# Editing a minibinder against a bacterial nucleotidyltransferase domain-containing protein

The target is a nucleotidyltransferase domain-containing protein from bacteria.

Target sequence: MSVQGGFQIREVVDWGAGERRRRRLEAELERIVAALPQLGVRRAILFGSLARGDVGGQSDLDLIFIVDTGEPFIERCGRFYQALAPAVGMDLLVYTPAELEAMRERPFLRHALRNAKVIYEA

Starting binder: SEERKKLIYSLFEQMIDTAENEPGNKKKSKKIIKQLKKAGLDKLASLFKRILRYKKDDPQFHPYLSYLLDIKDIFIANQ

The two are predicted to dock like this:
């Protein structure tokens, strides 16, 4: 029985792919957050389906990191991705503070940040 | 390298053109994705695939196409 909002689990624990995926994404997120201090990340922001609470079976972990770095954008994203070695699909965006300020009002960041959650801040 | 920068710029142009003008062109899209992965740009390949899944009137289409443009602008600024 379990209807936390009507789960019917009641008769049913609905283990649809979305709920199992959500738990995998959350577990991976916890691991990633624990690693951020050693990687020099100033702030990490969760967006996308996990932040909105509507995870499907194929959902990715969508993250924005804010870092002080002189590395070109393409290289820094690859470096962080390789360093984290995620076990789930992950979209990782790595901005400097100046880049975030310059892009903040563009459609993507306005869209992504509407339901985003700050999950780490140094 | 200069050759890598030239390739990446060309791939940005091809992705944007395909998403805006030929989103249903599977042959062109698959070729671009293969080139991106061969160049170690799997993140861009994933973004491109995501953009192509949205119909142009989907609320997600414009933000994600804009993200591709943002990355291109940052790439150019870093050169």
């Amino acid at each position: 029985m379990s209807v936390q909002g009507g789960f019917q689990i009641r008769e049913v624990v609905d283990w649809g792919a979305g709920e199992r995926r959500r738990r995998r994404l959350e577990a991976e997120l916890e691991r990633i957050v624990a690693a951020l201090p050693q990687l020099g990340v100033r702030r990490a922001i969760l967006f996308g389906s996990l932040a909105r609470g509507d995870v499907g079976g194929q959902s990715d972990l969508d993250l924005i990191f804010i870092v002080d770095t002189g590395e070109p954008f393409i290289e820094r994203c690859g470096r962080f991705y390789q360093a984290l070695a995620p076990a789930v699909g992950m979209d990782l965006l790595v901005y400097t503070p100046a880049e975030l300020e310059a892009m903040r009002e563009r459609p993507f960041l306005r869209h992504a940040l509407r339901n985003a959650k700050v999950i780490y801040e140094a | 390298s200069e050759e890598r920068k030239k390739l990446i710029y060309s791939l940005f142009e091809q992705m944007i053109d395909t998403a805006e003008n030929e989103p249903g062109n599977k042959k062109k899209s698959k070729k671009i994705i293969k080139q991106l992965k061969k160049a170690g740009l799997d993140k861009l390949a994933s973004l491109f695939k995501r953009i192509l899944r949205y119909k142009k009137d989907d609320p997600q289409f414009h933000p994600y196409l804009s993200y591709l443009l943002d990355i291109k602008d940052i790439f150019i600024a870093n050169q």

All structures and outcomes here are computed predictions, with no laboratory measurement behind them.

## Step 1: Q60G

Is the binder edit Q60G likely to hurt the interaction with the target?

Result: Yes, it likely hurts. Q60, on the binder's helix 4, hydrogen-bonds to target H111, whereas glycine makes no lasting contact. The lost bond may be the cost, or glycine may destabilize the helix. The starting binder remains the incumbent, the best design so far.

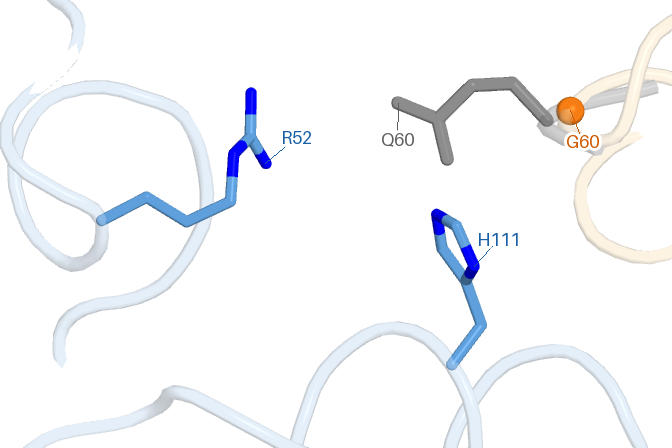
Q60G, with the old side chain in gray, the new residue in orange and target R52 and H111 in blue. These views use one predicted model apiece and draw its polar contacts as dashes; the text follows the consensus of the predictions, so the two can differ.

## Step 2: N78F

Could N78F cost the binder some of its grip?

Result: No, the predicted grip stays about as before. N78, near the end of helix 4, only grazes target P72, F73 and E99. Phenylalanine lies against target A98, E99 and A102, and binder F75 gains contact with target I74. The added contact brings no clear benefit, so the incumbent stays.

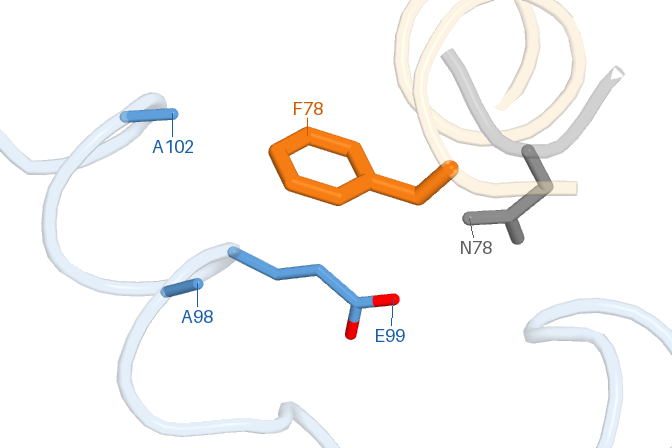
N78F beside target A98, E99 and A102, with the old binder overlaid on the new pose.

## Step 3: P63F

Quick check on P63F: gain, loss, or wash?

Result: A predicted gain. In helix 4, P63 rests against target H111, while phenylalanine reaches F108 and A112 as well. Binder Q60 loses its hydrogen bond to target H111, and binder Y64 and S66 lose their packing against target F108 and P107, respectively. Broader hydrophobic contact probably outweighs these losses, and removing a proline may also steady the helix. P63F joins the incumbent.

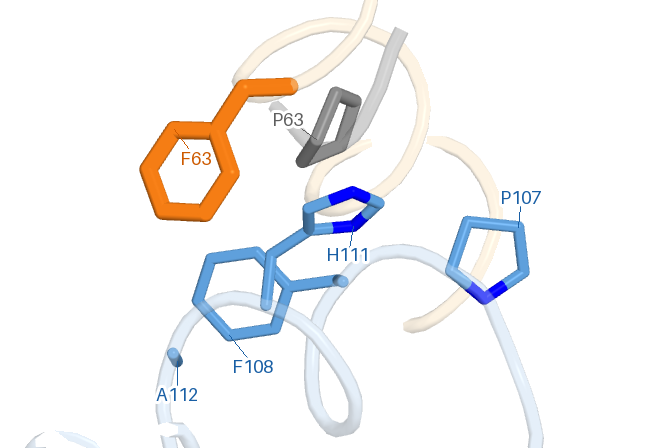
P63F with target P107, F108, H111 and A112.

## Step 4: I74Y

Does I74Y help or hurt?

Result: It hurts badly in the prediction. Binder I74, on helix 4, nestles among target F73, Y95 and M103. Tyrosine keeps F73 and M103 but exchanges Y95 for E99, to which it hydrogen-bonds. Binder D70 also loses contact with target M103, and binder N78 loses the hydrogen bond it makes in the incumbent to the target's F73 backbone. The larger ring probably fits this hydrophobic patch poorly and displaces its neighbors. The edit is dropped.

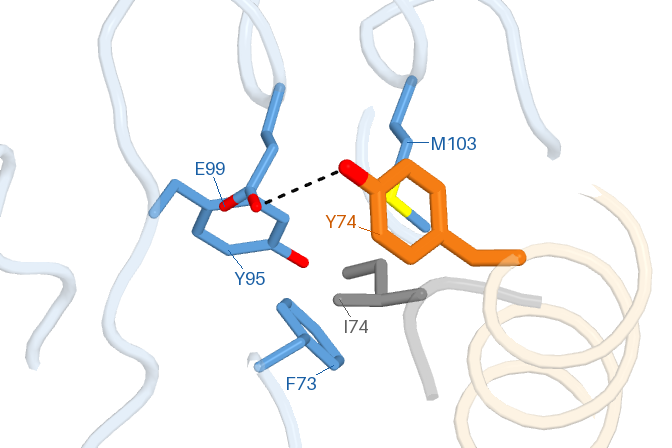
I74Y among target F73, Y95, E99 and M103.

## Step 5: D73W

Would you expect D73W to harm the interaction?

Result: Yes, it is predicted to do harm. Binder D73, on helix 4, forms a salt bridge with target R106. Tryptophan instead leans on target A102, M103 and R106, and binder N78 loses its bond to the target's F73 backbone. The new surface contact apparently cannot repay these polar losses, and the incumbent keeps D73.

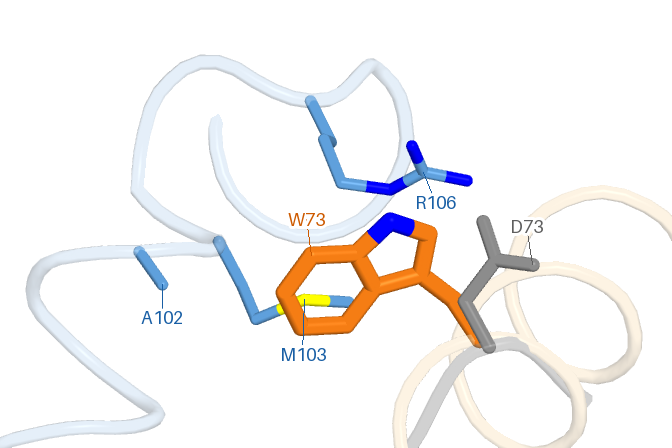
D73W with target A102, M103 and R106.

## Step 6: N78M

Could N78M loosen the binder's hold on the target?

Result: Yes, the modelled hold loosens. The incumbent's N78 hydrogen-bonds to the backbone of target F73, whereas methionine merely brushes target E99. Giving up a polar anchor for so little packing is a plausible cause. The incumbent stands.

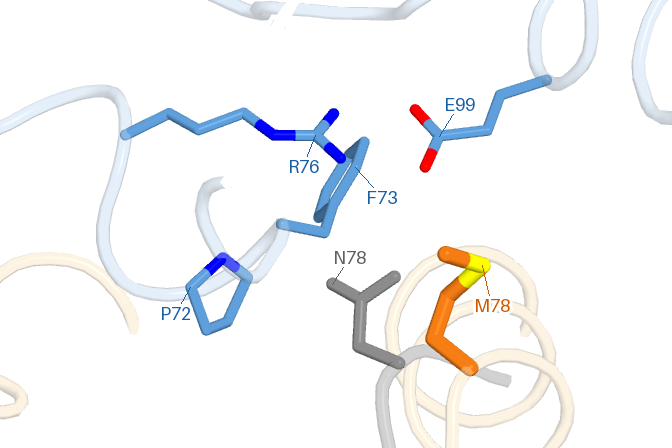
N78M near target P72, F73, R76 and E99.

## Step 7: K43F

Is K43F a gain, a loss, or a wash?

Result: A computed gain. K43, on the binder's helix 3, forms a salt bridge with target D91. Phenylalanine gives that up and settles against I74, C77, G78 and Y81 on a target helix, where glycine's lack of a side chain probably leaves room for a ring.

Other binder residues gain contacts too: D42 meets target Y81, S46 hydrogen-bonds to the target's M90 backbone, and R50 lies against target D60. Covering the largely nonpolar patch seems to be worth more than the charge pair. K43F is carried forward alongside P63F.

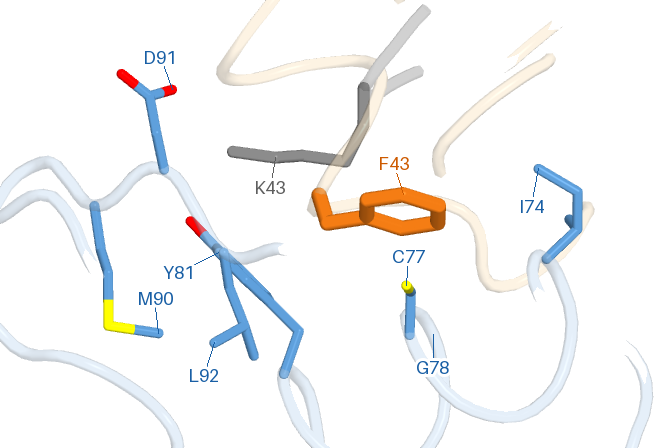
K43F with target I74, C77, G78, Y81, M90, D91 and L92.

## Step 8: L41Y

Does L41Y help or hurt?

Result: It is predicted to hurt. L41, in a binder loop, makes only glancing contact with target I74. Tyrosine presses against target I74 and E75 and hydrogen-bonds to E75, but binder I71 loses contact with target L93. The bulkier residue may improve its own contacts at the expense of the fit elsewhere. The incumbent keeps L41.

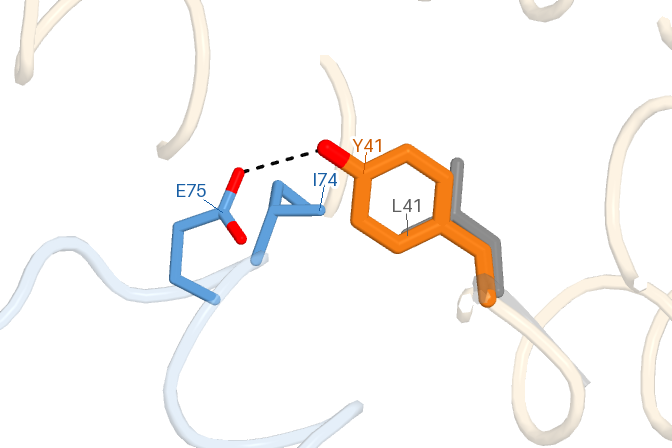
L41Y beside target I74 and E75.

## Step 9: Y64H

Is Y64H likely to weaken the interaction?

Result: No, the predicted interaction stays about the same. Y64, on helix 4, only skims target D62 and D91, and histidine skims D91 alone, so little appears to be at stake. Binder I71 again loses target L93, which suggests that this loss alone does not explain step 8. The incumbent is unchanged.

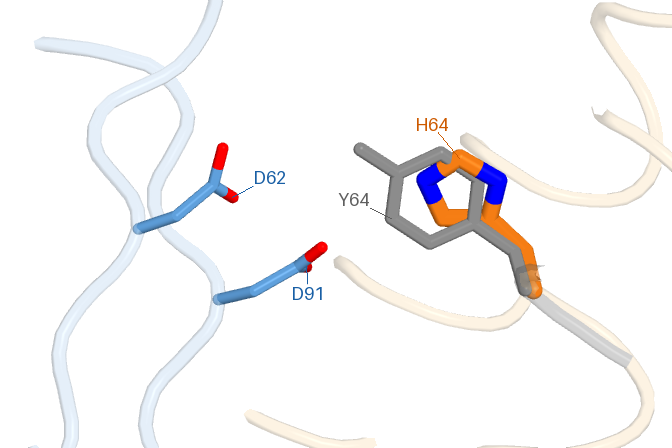
Y64H near target D62 and D91.

## Step 10: G40E

Might G40E cost the binder some grip?

Result: No, the computed grip is much as before. G40, in a binder loop, lies just within reach of target G78, while glutamate extends to target Q82. This contact with a polar side chain brings no salt bridge or hydrogen bond and seems to add little. The edit is not kept.

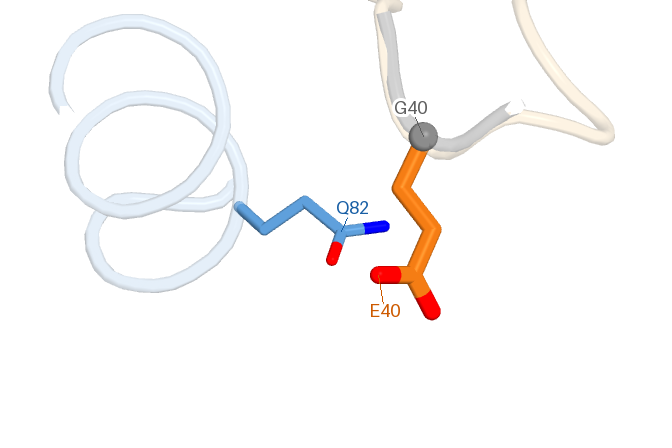
G40E with target Q82.

## Step 11: D42E

Quick check on D42E: gain, loss, or wash?

Result: A predicted wash. At this helix 3 position, both aspartate and glutamate rest against target Y81, and after the edit binder S46 does too. Keeping the same charge and the same partner probably explains why so little changes. The incumbent retains D42.

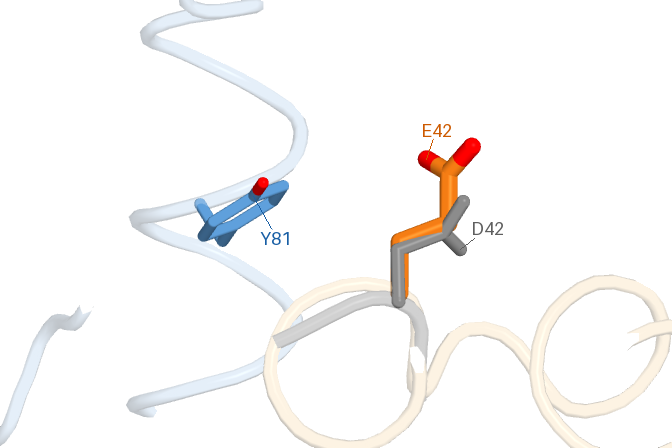
D42E beside target Y81.

## Step 12: N78L

Does N78L help or hurt?

Result: It hurts, according to the prediction. In the current incumbent, N78 makes only faint contact with target P72, F73 and E99. Leucine sits against E99, while binder D70 trades its contact with target M103 for a hydrogen bond to the target's F108 backbone. These contacts do not clearly explain the decline. The edit is set aside.

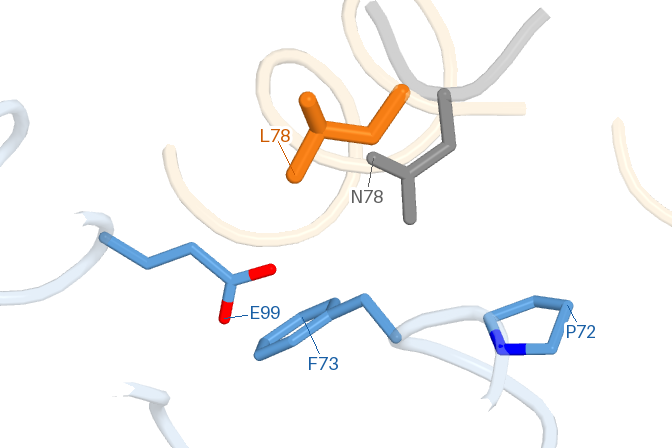
N78L with target P72, F73 and E99.

## Step 13: N78E

Would you expect N78E to hurt the interaction?

Result: No, it is predicted to help. Where asparagine only brushes the target, glutamate lies against target P72 and hydrogen-bonds to the F73 backbone. It also comes close to the like charge of target E99, apparently a tolerable cost. Its advantage may lie in combining longer reach than asparagine with a strong hydrogen-bond acceptor, which phenylalanine, methionine and leucine lack. N78E enters the incumbent.

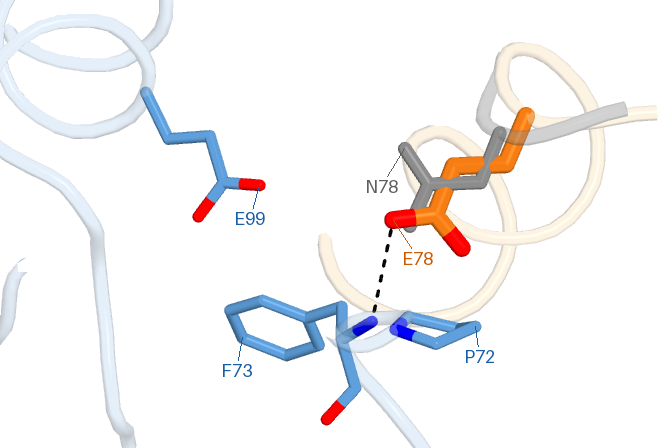
N78E with target P72, F73 and E99.

## Step 14: R50Q

Could R50Q cost the binder some of its hold?

Result: No, the modelled hold stays roughly level. R50, on helix 3, forms salt bridges with target D60, D62 and D91. Glutamine offers just a hydrogen bond to D60, and binder I71 loses contact with target L93. The contacts do not explain why this is tolerated, though salt bridges can yield little net benefit because charges must shed water to pair. The incumbent keeps R50.

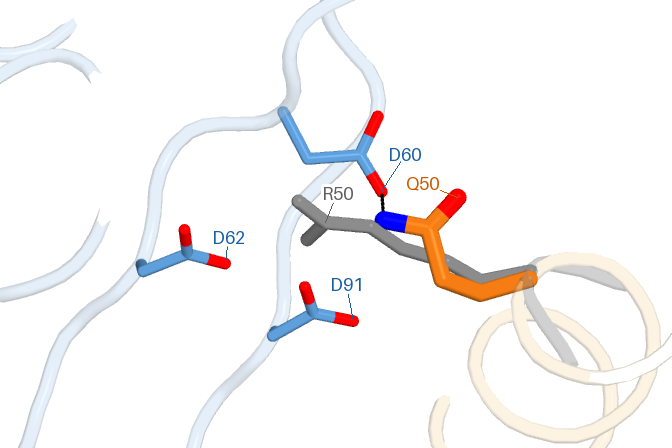
R50Q with target D60, D62 and D91.

## Step 15: Y67A

Is Y67A a gain, a loss, or a wash?

Result: A predicted gain. Y67, on helix 4, contacts target D91, L93 and F108 and hydrogen-bonds to the target's L92 backbone. Alanine retains only F108. Elsewhere, binder L41 now meets target I74, and both binder S46 and the backbone of binder L47 hydrogen-bond to target D91. Binder D73 loses its packing against target R106 but still forms the salt bridge.

Removing the ring may let helix 3 settle closer to the target's strand, so even a well-connected side chain can be in the way. Y67A is carried forward.

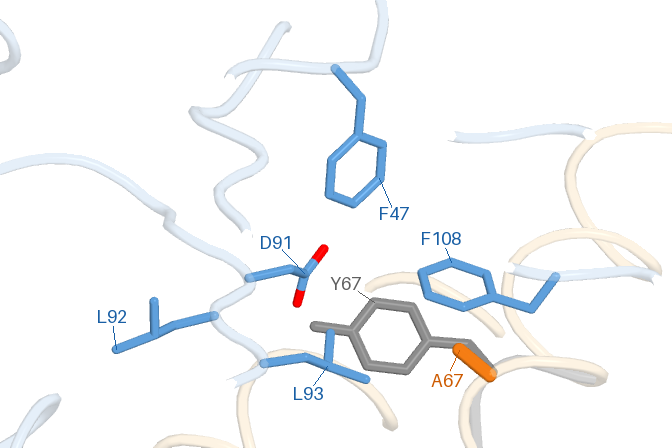
Y67A with target F47, D91, L92, L93 and F108.

## Step 16: F12L

Does F12L help or hurt?

Result: Neither, in the prediction. F12, on the binder's helix 1, touches target I74, and leucine does the same. Either hydrophobic side chain seems sufficient, and the incumbent stays.

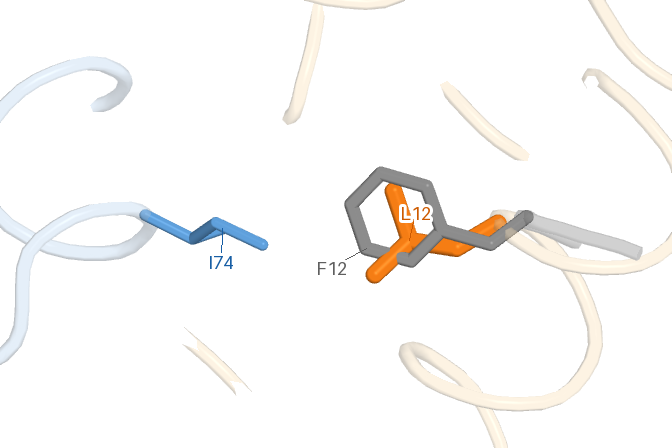
F12L beside target I74.

## The design with K43F, P63F, Y67A and N78E

The best design of the series ranks far above the starting binder, and its interface is predicted with confidence.

Final binder: SEERKKLIYSLFEQMIDTAENEPGNKKKSKKIIKQLKKAGLDFLASLFKRILRYKKDDPQFHFYLSALLDIKDIFIAEQ

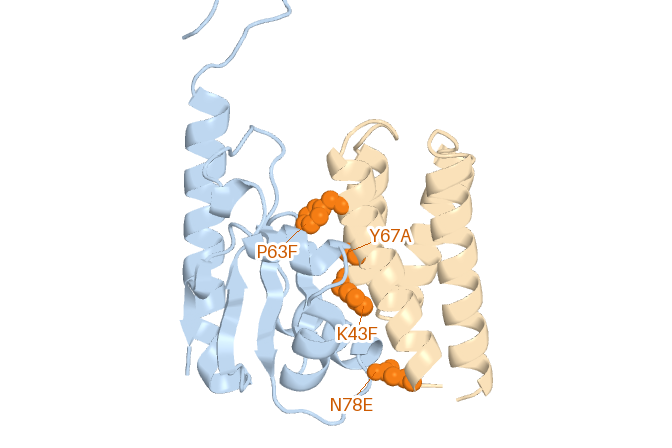
The whole final complex, with the target in pale blue, the binder in pale orange and the side chains that differ from the start as orange spheres.

## What this target wants from a binder

The predictions favor an interface carried mainly by binder helices 3 and 4, with phenylalanine at two sites. Binder F43 covers target I74, C77, G78 and Y81, while binder F63 meets target F47, F108, H111 and A112. They favor alanine over tyrosine at binder position 67, and isoleucine over tyrosine at binder position 74, facing target F73 and M103.

Among polar contacts, they favor aspartate at binder position 73, paired with target R106, and glutamate at position 78, reaching the target's F73 backbone. Binder R50 faces the acidic target residues D60, D62 and D91, although glutamine does about as well. Binder positions 12, 40, 42 and 64 each tolerate the one alternative tried.

The predictions argue against tyrosine at binder position 74 above all, and also against tyrosine at 41, glycine at 60, tryptophan at 73, and methionine or leucine at 78. Extra bulk appears to pay only where the target has room for it, so an edit's effect on its neighbors deserves as much attention as its own contacts.